The target was a C40 family peptidase from Bacteroidota, possibly a single domain of it: MPSVICPLSIVPVRKEPSDRSEMVTQWLFGETAEVLERDGAWSRLCFDHDGYEGWVDNKQITRCLTPNVEPDRRVIDQTSLVDLGDRQVLLPYGAVLPFLQDGTILWDGRRVPVNAVTNVLGRNDRAGLIETYIHPFLGAPYLWGGRTPAGVDCSGFTQAIFMLMGIYLRRDAYQQAEEGDPVEFAELAITGDLAFFDNAEGRITHVGIVLRRDHEQPAEIVHASGHVRIDTLDQQGIFNNQEQRYTHTLRLLRRVA

The starting design was a 63-residue minibinder with three helices: MSREEELLREIYELYAEFMGEEHAERFVEYAKERGETPEELEKILRNLQRQYEEYRRRRRRRR

Structure prediction before any mutation:
Amino acid sequence: MPSVICPLSIVPVRKEPSDRSEMVTQWLFGETAEVLERDGAWSRLCFDHDGYEGWVDNKQITRCLTPNVEPDRRVIDQTSLVDLGDRQVLLPYGAVLPFLQDGTILWDGRRVPVNAVTNVLGRNDRAGLIETYIHPFLGAPYLWGGRTPAGVDCSGFTQAIFMLMGIYLRRDAYQQAEEGDPVEFAELAITGDLAFFDNAEGRITHVGIVLRRDHEQPAEIVHASGHVRIDTLDQQGIFNNQEQRYTHTLRLLRRVA
Amino acid sequence: MSREEELLREIYELYAEFMGEEHAERFVEYAKERGETPEELEKILRNLQRQYEEYRRRRRRRR
């Protein structure tokens, strides 16, 4: 199957091969995918980082001739540009820098200078990393299909944070709920555990990241609901501190490696 | 005893059974501080009962 790479800042991924179709996720600069099929001006891609499938306009795709054999290095600032020669690209938070070495990336067979702050892989301070990586997202608007501080949905937010630590979650909340070790109760949850919430039919509809900042107080949860916000988490669910009511009912918690 | 007080007692007893008395005291304290209505306390109790039944089933399967 042909390999492709995202050559633009943020590319919408569609449910159907149409600009009018629902955006189901986003494809960020430097992320790679395999082409599964073509339909006119559109290609159905399988994204390498999460296995999610969706349609992308062919004008927003470039062939990937160099396989990535290294762990991804991802941008964690919001102000960096790369000059590819024919255009400048604004690097979104979470963009991949292909084959980053000595302040350059490998693009189209050439070394291209880049000056961006990137994530650090291999650290064991999960809680500290989460506290750092969530900061640019605080106040980000809810955006169905979104994966950046410009807008996220609930599972896109969790995915964005965890991939910076080298942990690749599935795209949708119900998929994320199927992975990891169970955490029996909210009182046992620690920073980095995922909490999942259901509707009246018992279907998973929401996810957030647990924050345990003070063991003598209820846990907190950072999640995208209207905007990325921090609320109180207990065994009942999310207590919205601004509205002074429960808004989401706790279904289960997971600890991912 | 008021309906509120009855619900808080039931919540405490159930919570204490699977999380211990210290956590049950803190949960009930926060519910009182928030001024939860009897209707909201009933919802909390029903959800805790569901969670308790799931917890008991998992423990039986482990045996």

The site was made mostly of strands and loops. It offered the acidic side chains E184, E187, D198 and D234, the aromatic rings of F185, F239 and Y246, the glutamines Q235 and Q236, and the basic R251. Throughout, three-digit residue numbers belong to the target and smaller ones to the binder. Helix 1 of the binder lay against F185 and E187, helix 2 ran past P218, D234 and Y246, and helix 3 reached from Q236 to E184. All structures and binding outcomes here were computed, and none was measured.

The starting sequence served as the working design, and the first swap was M19→R, in helix 1, where methionine rested against the target's F185 and E187. With arginine there, the binder was predicted to be poorer than the working design. The variant could not be placed reliably on the target, so no contacts explained the result. A positive charge near E187 looked reasonable, but apparently was not enough in this sequence.

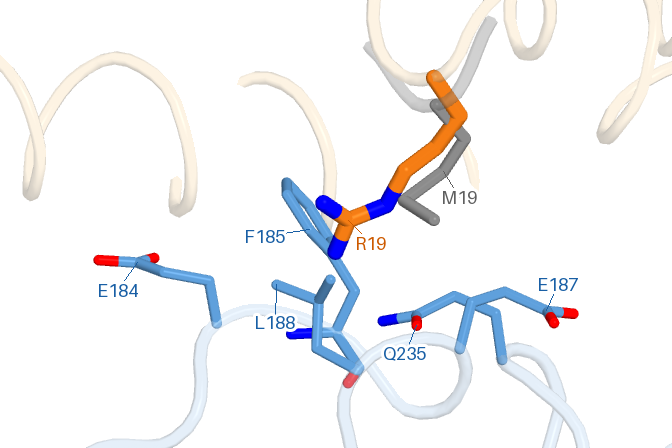
M19→R overlaid on the earlier pose near the target's F185 and E187, with the old side chain gray, the new one orange and target residues blue. Here and below, any dashes link polar atoms that lie close in one sampled model; the discussion ignores those that don't recur across predictions.

R58→F replaced a helix 3 arginine that formed a salt bridge with the target's E184. The predicted effect on binding was an impairment. The variant's position was uncertain, but a hydrophobic ring may have been a poor neighbor for an acidic loop residue.

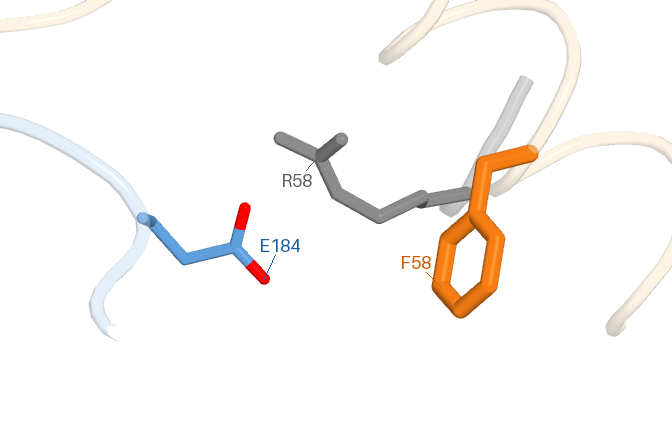
R58→F beside the target's E184, overlaid on the earlier pose.

Q51→N shortened a helix 3 glutamine that lay against the target's Q235 and hydrogen-bonded to both its backbone and its side chain. This variant was modelled as a weaker binder than the working design. Its contacts could not be trusted. Asparagine keeps the amide but holds it one carbon closer to the helix, so lost reach was a plausible cause.

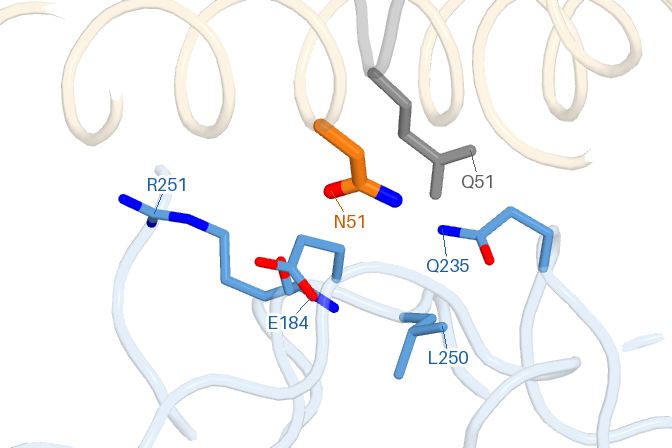
Q51→N with the target's Q235, L250 and R251.

E36→Y changed a binder loop residue that only grazed the target's F239 and Y246. With tyrosine introduced, the predicted affinity fell. No dependable pose emerged to show whether the new ring met its aromatic neighbors, and the loss went unexplained.

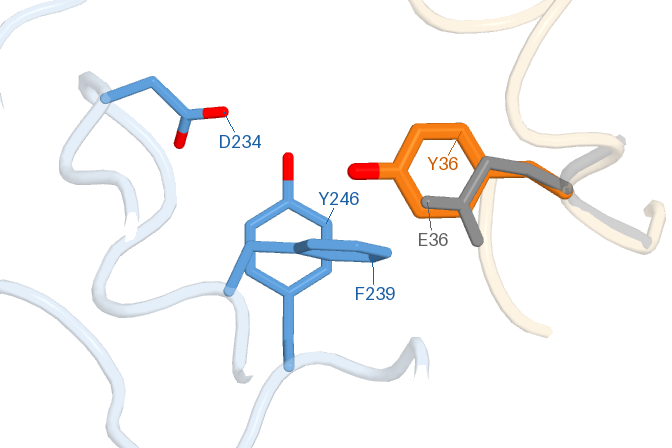
E36→Y near the target's F239 and Y246, overlaid on the earlier pose.

R58→Y returned to the arginine paired with the target's E184. Judged against the working design, this variant's computed hold was looser. Its placement was unresolved. Tyrosine has a hydroxyl that can donate a hydrogen bond, but like phenylalanine it is bulky and uncharged, which may have been the shared problem.

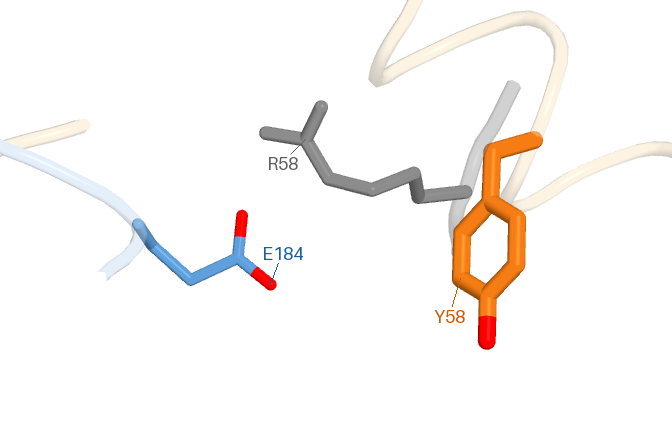
R58→Y beside the target's E184, overlaid on the earlier pose.

M19→K put lysine in place of the methionine touching the target's F185 and E187. The prediction was for a poorer binder than the working design. There was no trustworthy geometry to inspect, though the result again suggested that adding a charge here was insufficient by itself.

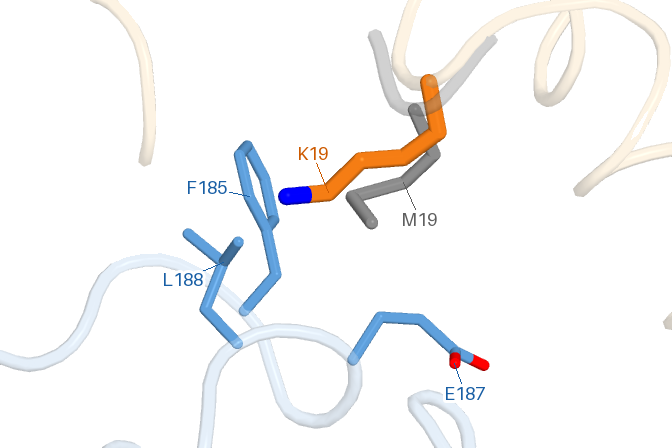
M19→K near the target's F185, E187 and L188, overlaid on the earlier pose.

R50→T removed a helix 3 arginine that made a salt bridge with the target's D198 and a hydrogen bond to the backbone of L250. The modelled result was a probable wash, and the swap was not kept. The pose was uncertain, but threonine is probably too short to reproduce those contacts, so they may have contributed less than their appearance suggested.

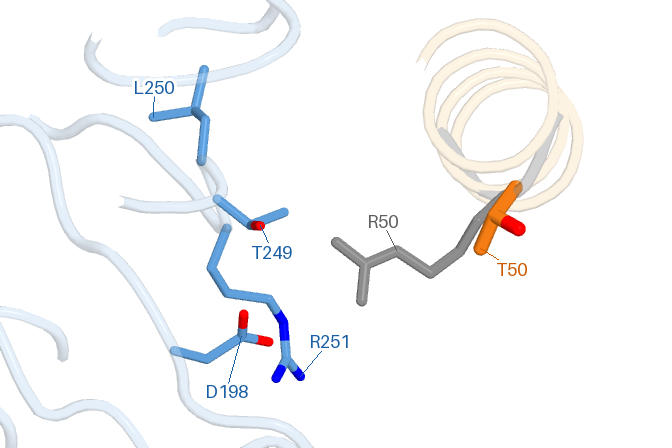
R50→T with the target's D198, L250 and R251.

F27→I exchanged a helix 2 ring that leaned on the target's D234 for a branched aliphatic chain. The variant was expected to bind more weakly than the working design. It gave no reliable complex. Isoleucine lacks the flat face of phenylalanine and branches close to the backbone, and either difference could have disturbed packing.

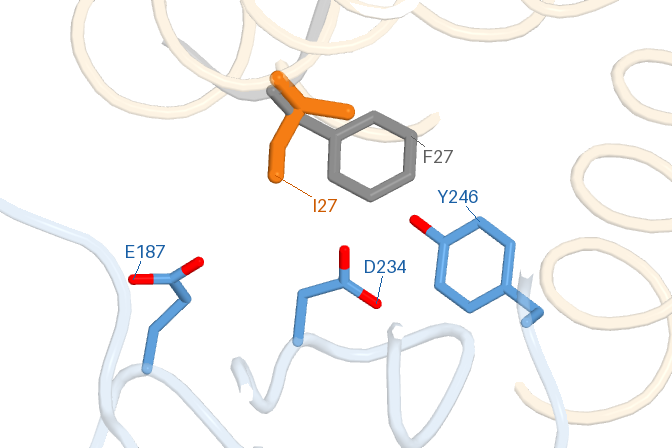
F27→I near the target's E187, D234 and Y246, overlaid on the earlier pose.

Q51→S revisited the glutamine hydrogen-bonded to the target's Q235. With serine in its place, the computed affinity dropped. The new contacts were unknown, but both shorter polar replacements had now lost ground, supporting the inference that glutamine's length mattered.

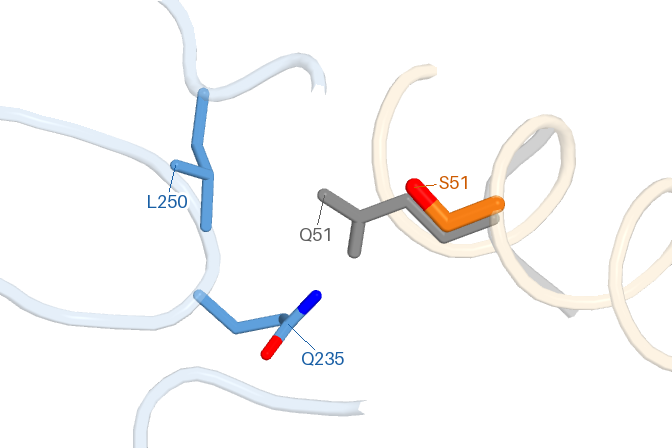
Q51→S beside the target's Q235 and L250, overlaid on the earlier pose.

L48→Y and R50→H came together in helix 3. The leucine had nestled against the target's Q235, while the arginine engaged D198 and L250. The variant's predicted grip was looser than the working design's. No clear pose was found. Crowding by the larger tyrosine was one possibility, since position 50 had tolerated threonine, but neither swap was tested alone.

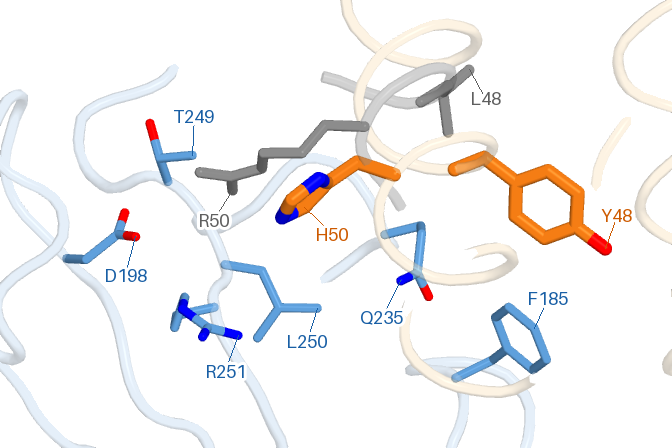
L48→Y and R50→H with the target's D198, Q235 and L250.

A31→Q lengthened a helix 2 alanine that had no consistent contact with the target. With glutamine there, the binder was predicted to be far better than the working design. Q31 packed against the target's Y246 and hydrogen-bonded to it, while the binder's Y30 lost a hydrogen bond to Q217. The longer polar chain probably bridged a gap that alanine had left empty, and tyrosine suits such a partner because it offers both a ring and a hydroxyl. This variant became the working design.

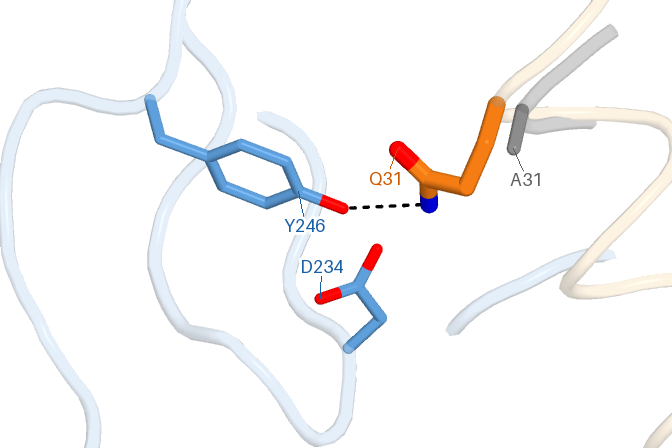
A31→Q with the target's D234 and Y246.

On that background, M19→R was combined with Y52→F. The methionine had touched the target's F185 and E187, whereas the helix 3 tyrosine had no lasting contact. The predicted effect was a large improvement. R19 stayed against F185 and formed a salt bridge with E187, and F52 settled against F185 and Q235, although the binder's F18 lost contact with F185.

Removing the hydroxyl may have let the ring at position 52 sit closer to F185, helping arginine find its acidic partner. Yet M19→R alone had been unfavorable in the starting design, and both Q31 and F52 were now present, so the credit could not be assigned to one swap. Both were carried forward.

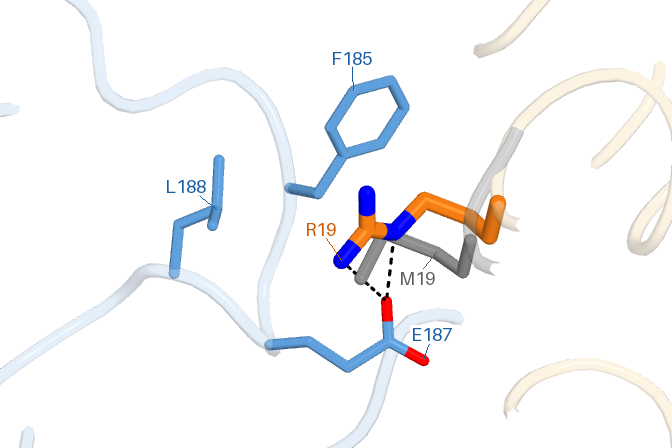
M19→R with the target's F185, E187 and L188.

Q31→R replaced the glutamine that packed against and hydrogen-bonded to the target's Y246. This variant was modelled as a far weaker binder than the working design, so glutamine stayed. No convincing placement remained. Arginine may have been too long for the space, or its charge may have been unwelcome beside the binder's own R34.

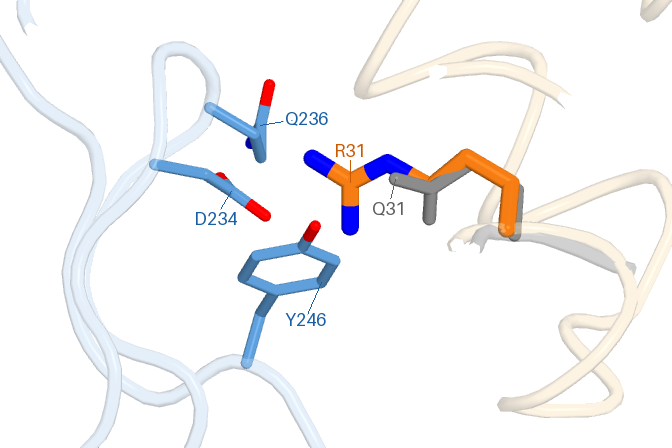
Q31→R near the target's D234, Q236 and Y246, overlaid on the earlier pose.

Y30→R changed a helix 2 tyrosine that rested on the target's P218. With arginine introduced, the predicted affinity rose. R30 preserved the proline contact and added a salt bridge with D234, while the binder's N47 stopped packing against Q236. Arginine probably did both jobs because its hydrocarbon stem can pack while its charged tip reaches an acid. The swap joined the working design.

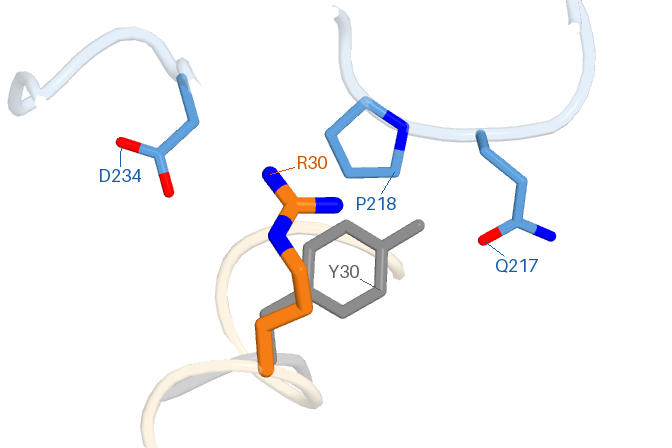
Y30→R with the target's Q217, P218 and D234.

Y15→F was paired with I44→V. In helix 1, Y15 hydrogen-bonded to the target's E187 and lay against both E187 and Q235, and in helix 3, I44 touched Q236. Judged against the working design, the computed hold was far looser, and neither swap was kept. F15 retained only the Q235 contact, while V44 still met Q236. Elsewhere, N47 gained a hydrogen bond to the Q236 backbone, but R30 lost its salt bridge and Q31 its packing against Y246. The missing hydroxyl was a natural suspect, although the smaller valine could have shared the blame.

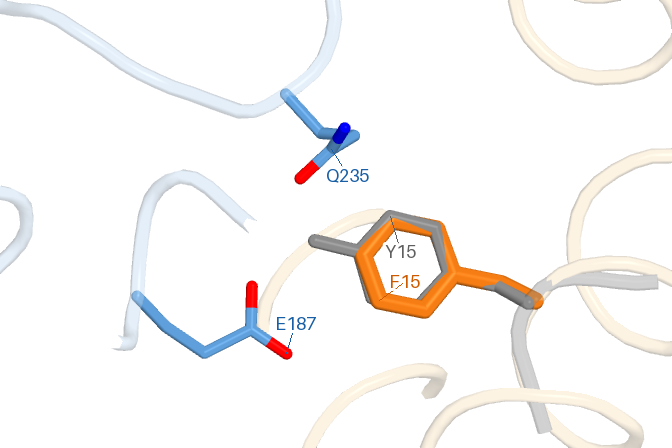
Y15→F with the target's E187 and Q235.

R58→K substituted another basic residue for the arginine bridging to the target's E184. The binder was predicted to be on par with the working design, which kept its arginine. K58 made no persistent contact with the target, so that particular salt bridge seemed dispensable. Taken with the aromatic swaps, this suggested that a flexible, positive side chain mattered more here than an exact pairing.

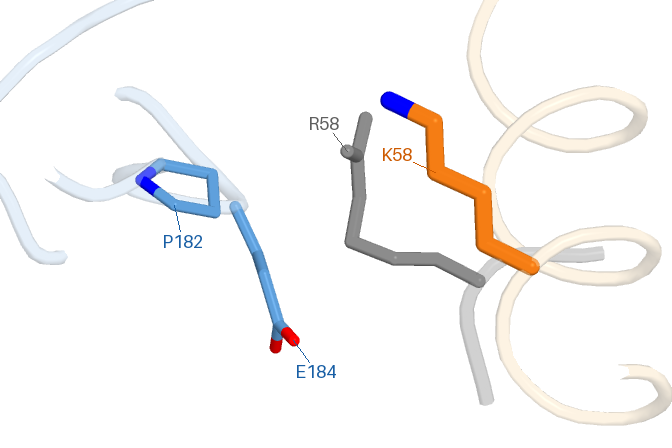
R58→K with the target's P182 and E184.

R30→M was made together with I44→V. The arginine had touched the target's P218 and paired with D234, and the isoleucine had rested on Q236. The predicted effect was an impairment, and the working design stood. M30 lay against P218 and D234 but could form no salt bridge, and V44 kept its Q236 contact. Losing the charge pair plausibly hurt. However, Q31 lost its packing against Y246 in both variants containing V44, so valine may also have contributed.

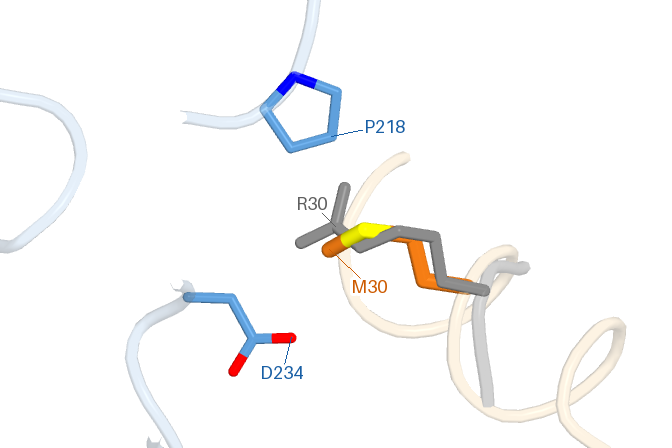
R30→M with the target's P218 and D234.

The best design overall carried M19→R, Y30→R, A31→Q and Y52→F: MSREEELLREIYELYAEFRGEEHAERFVERQKERGETPEELEKILRNLQRQFEEYRRRRRRRR

It was predicted to bind far better than the start, and its interface was modelled with confidence. In that complex F18 again touched the target's F185, while F52 was no longer among the steady contacts, which left its direct role uncertain.

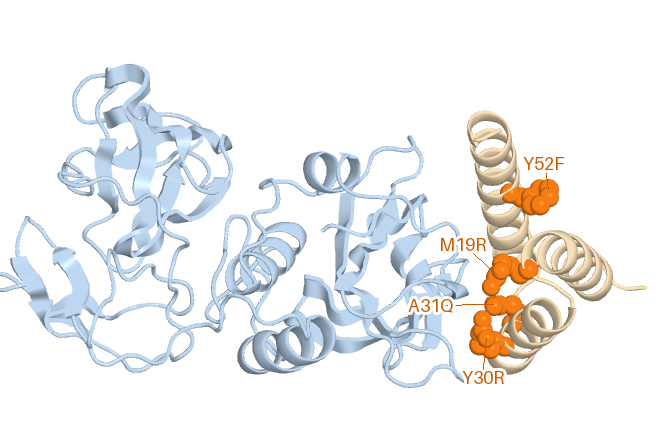
The whole final complex, with the target pale blue, the binder pale orange and the side chains that differ from the start as orange spheres.

The predictions favored a binder that met this target's acids with long, positive side chains that could also pack. R19 paired with E187 while lying on F185, though it was favored only alongside Q31 and F52. R30 and R34 paired with D234 while lying on P218 and F239, respectively. The models also preferred neutral hydrogen-bonding groups with suitable reach: glutamine at binder position 31 for Y246, glutamine at 51 for Q235, and probably tyrosine at 15 for E187. Phenylalanine was worth keeping at 27, as were, less certainly, isoleucine at 44 and leucine at 48.

There was more freedom toward the end of helix 3, where position 50 accepted threonine and position 58 accepted lysine. The predictions argued against aromatic rings at 58, tyrosine at 36, shorter side chains at 51 and, most strongly among the single swaps, arginine at 31. Even on this acidic site, they favored added positive charge only where the surrounding interface appeared to hold it against a partner.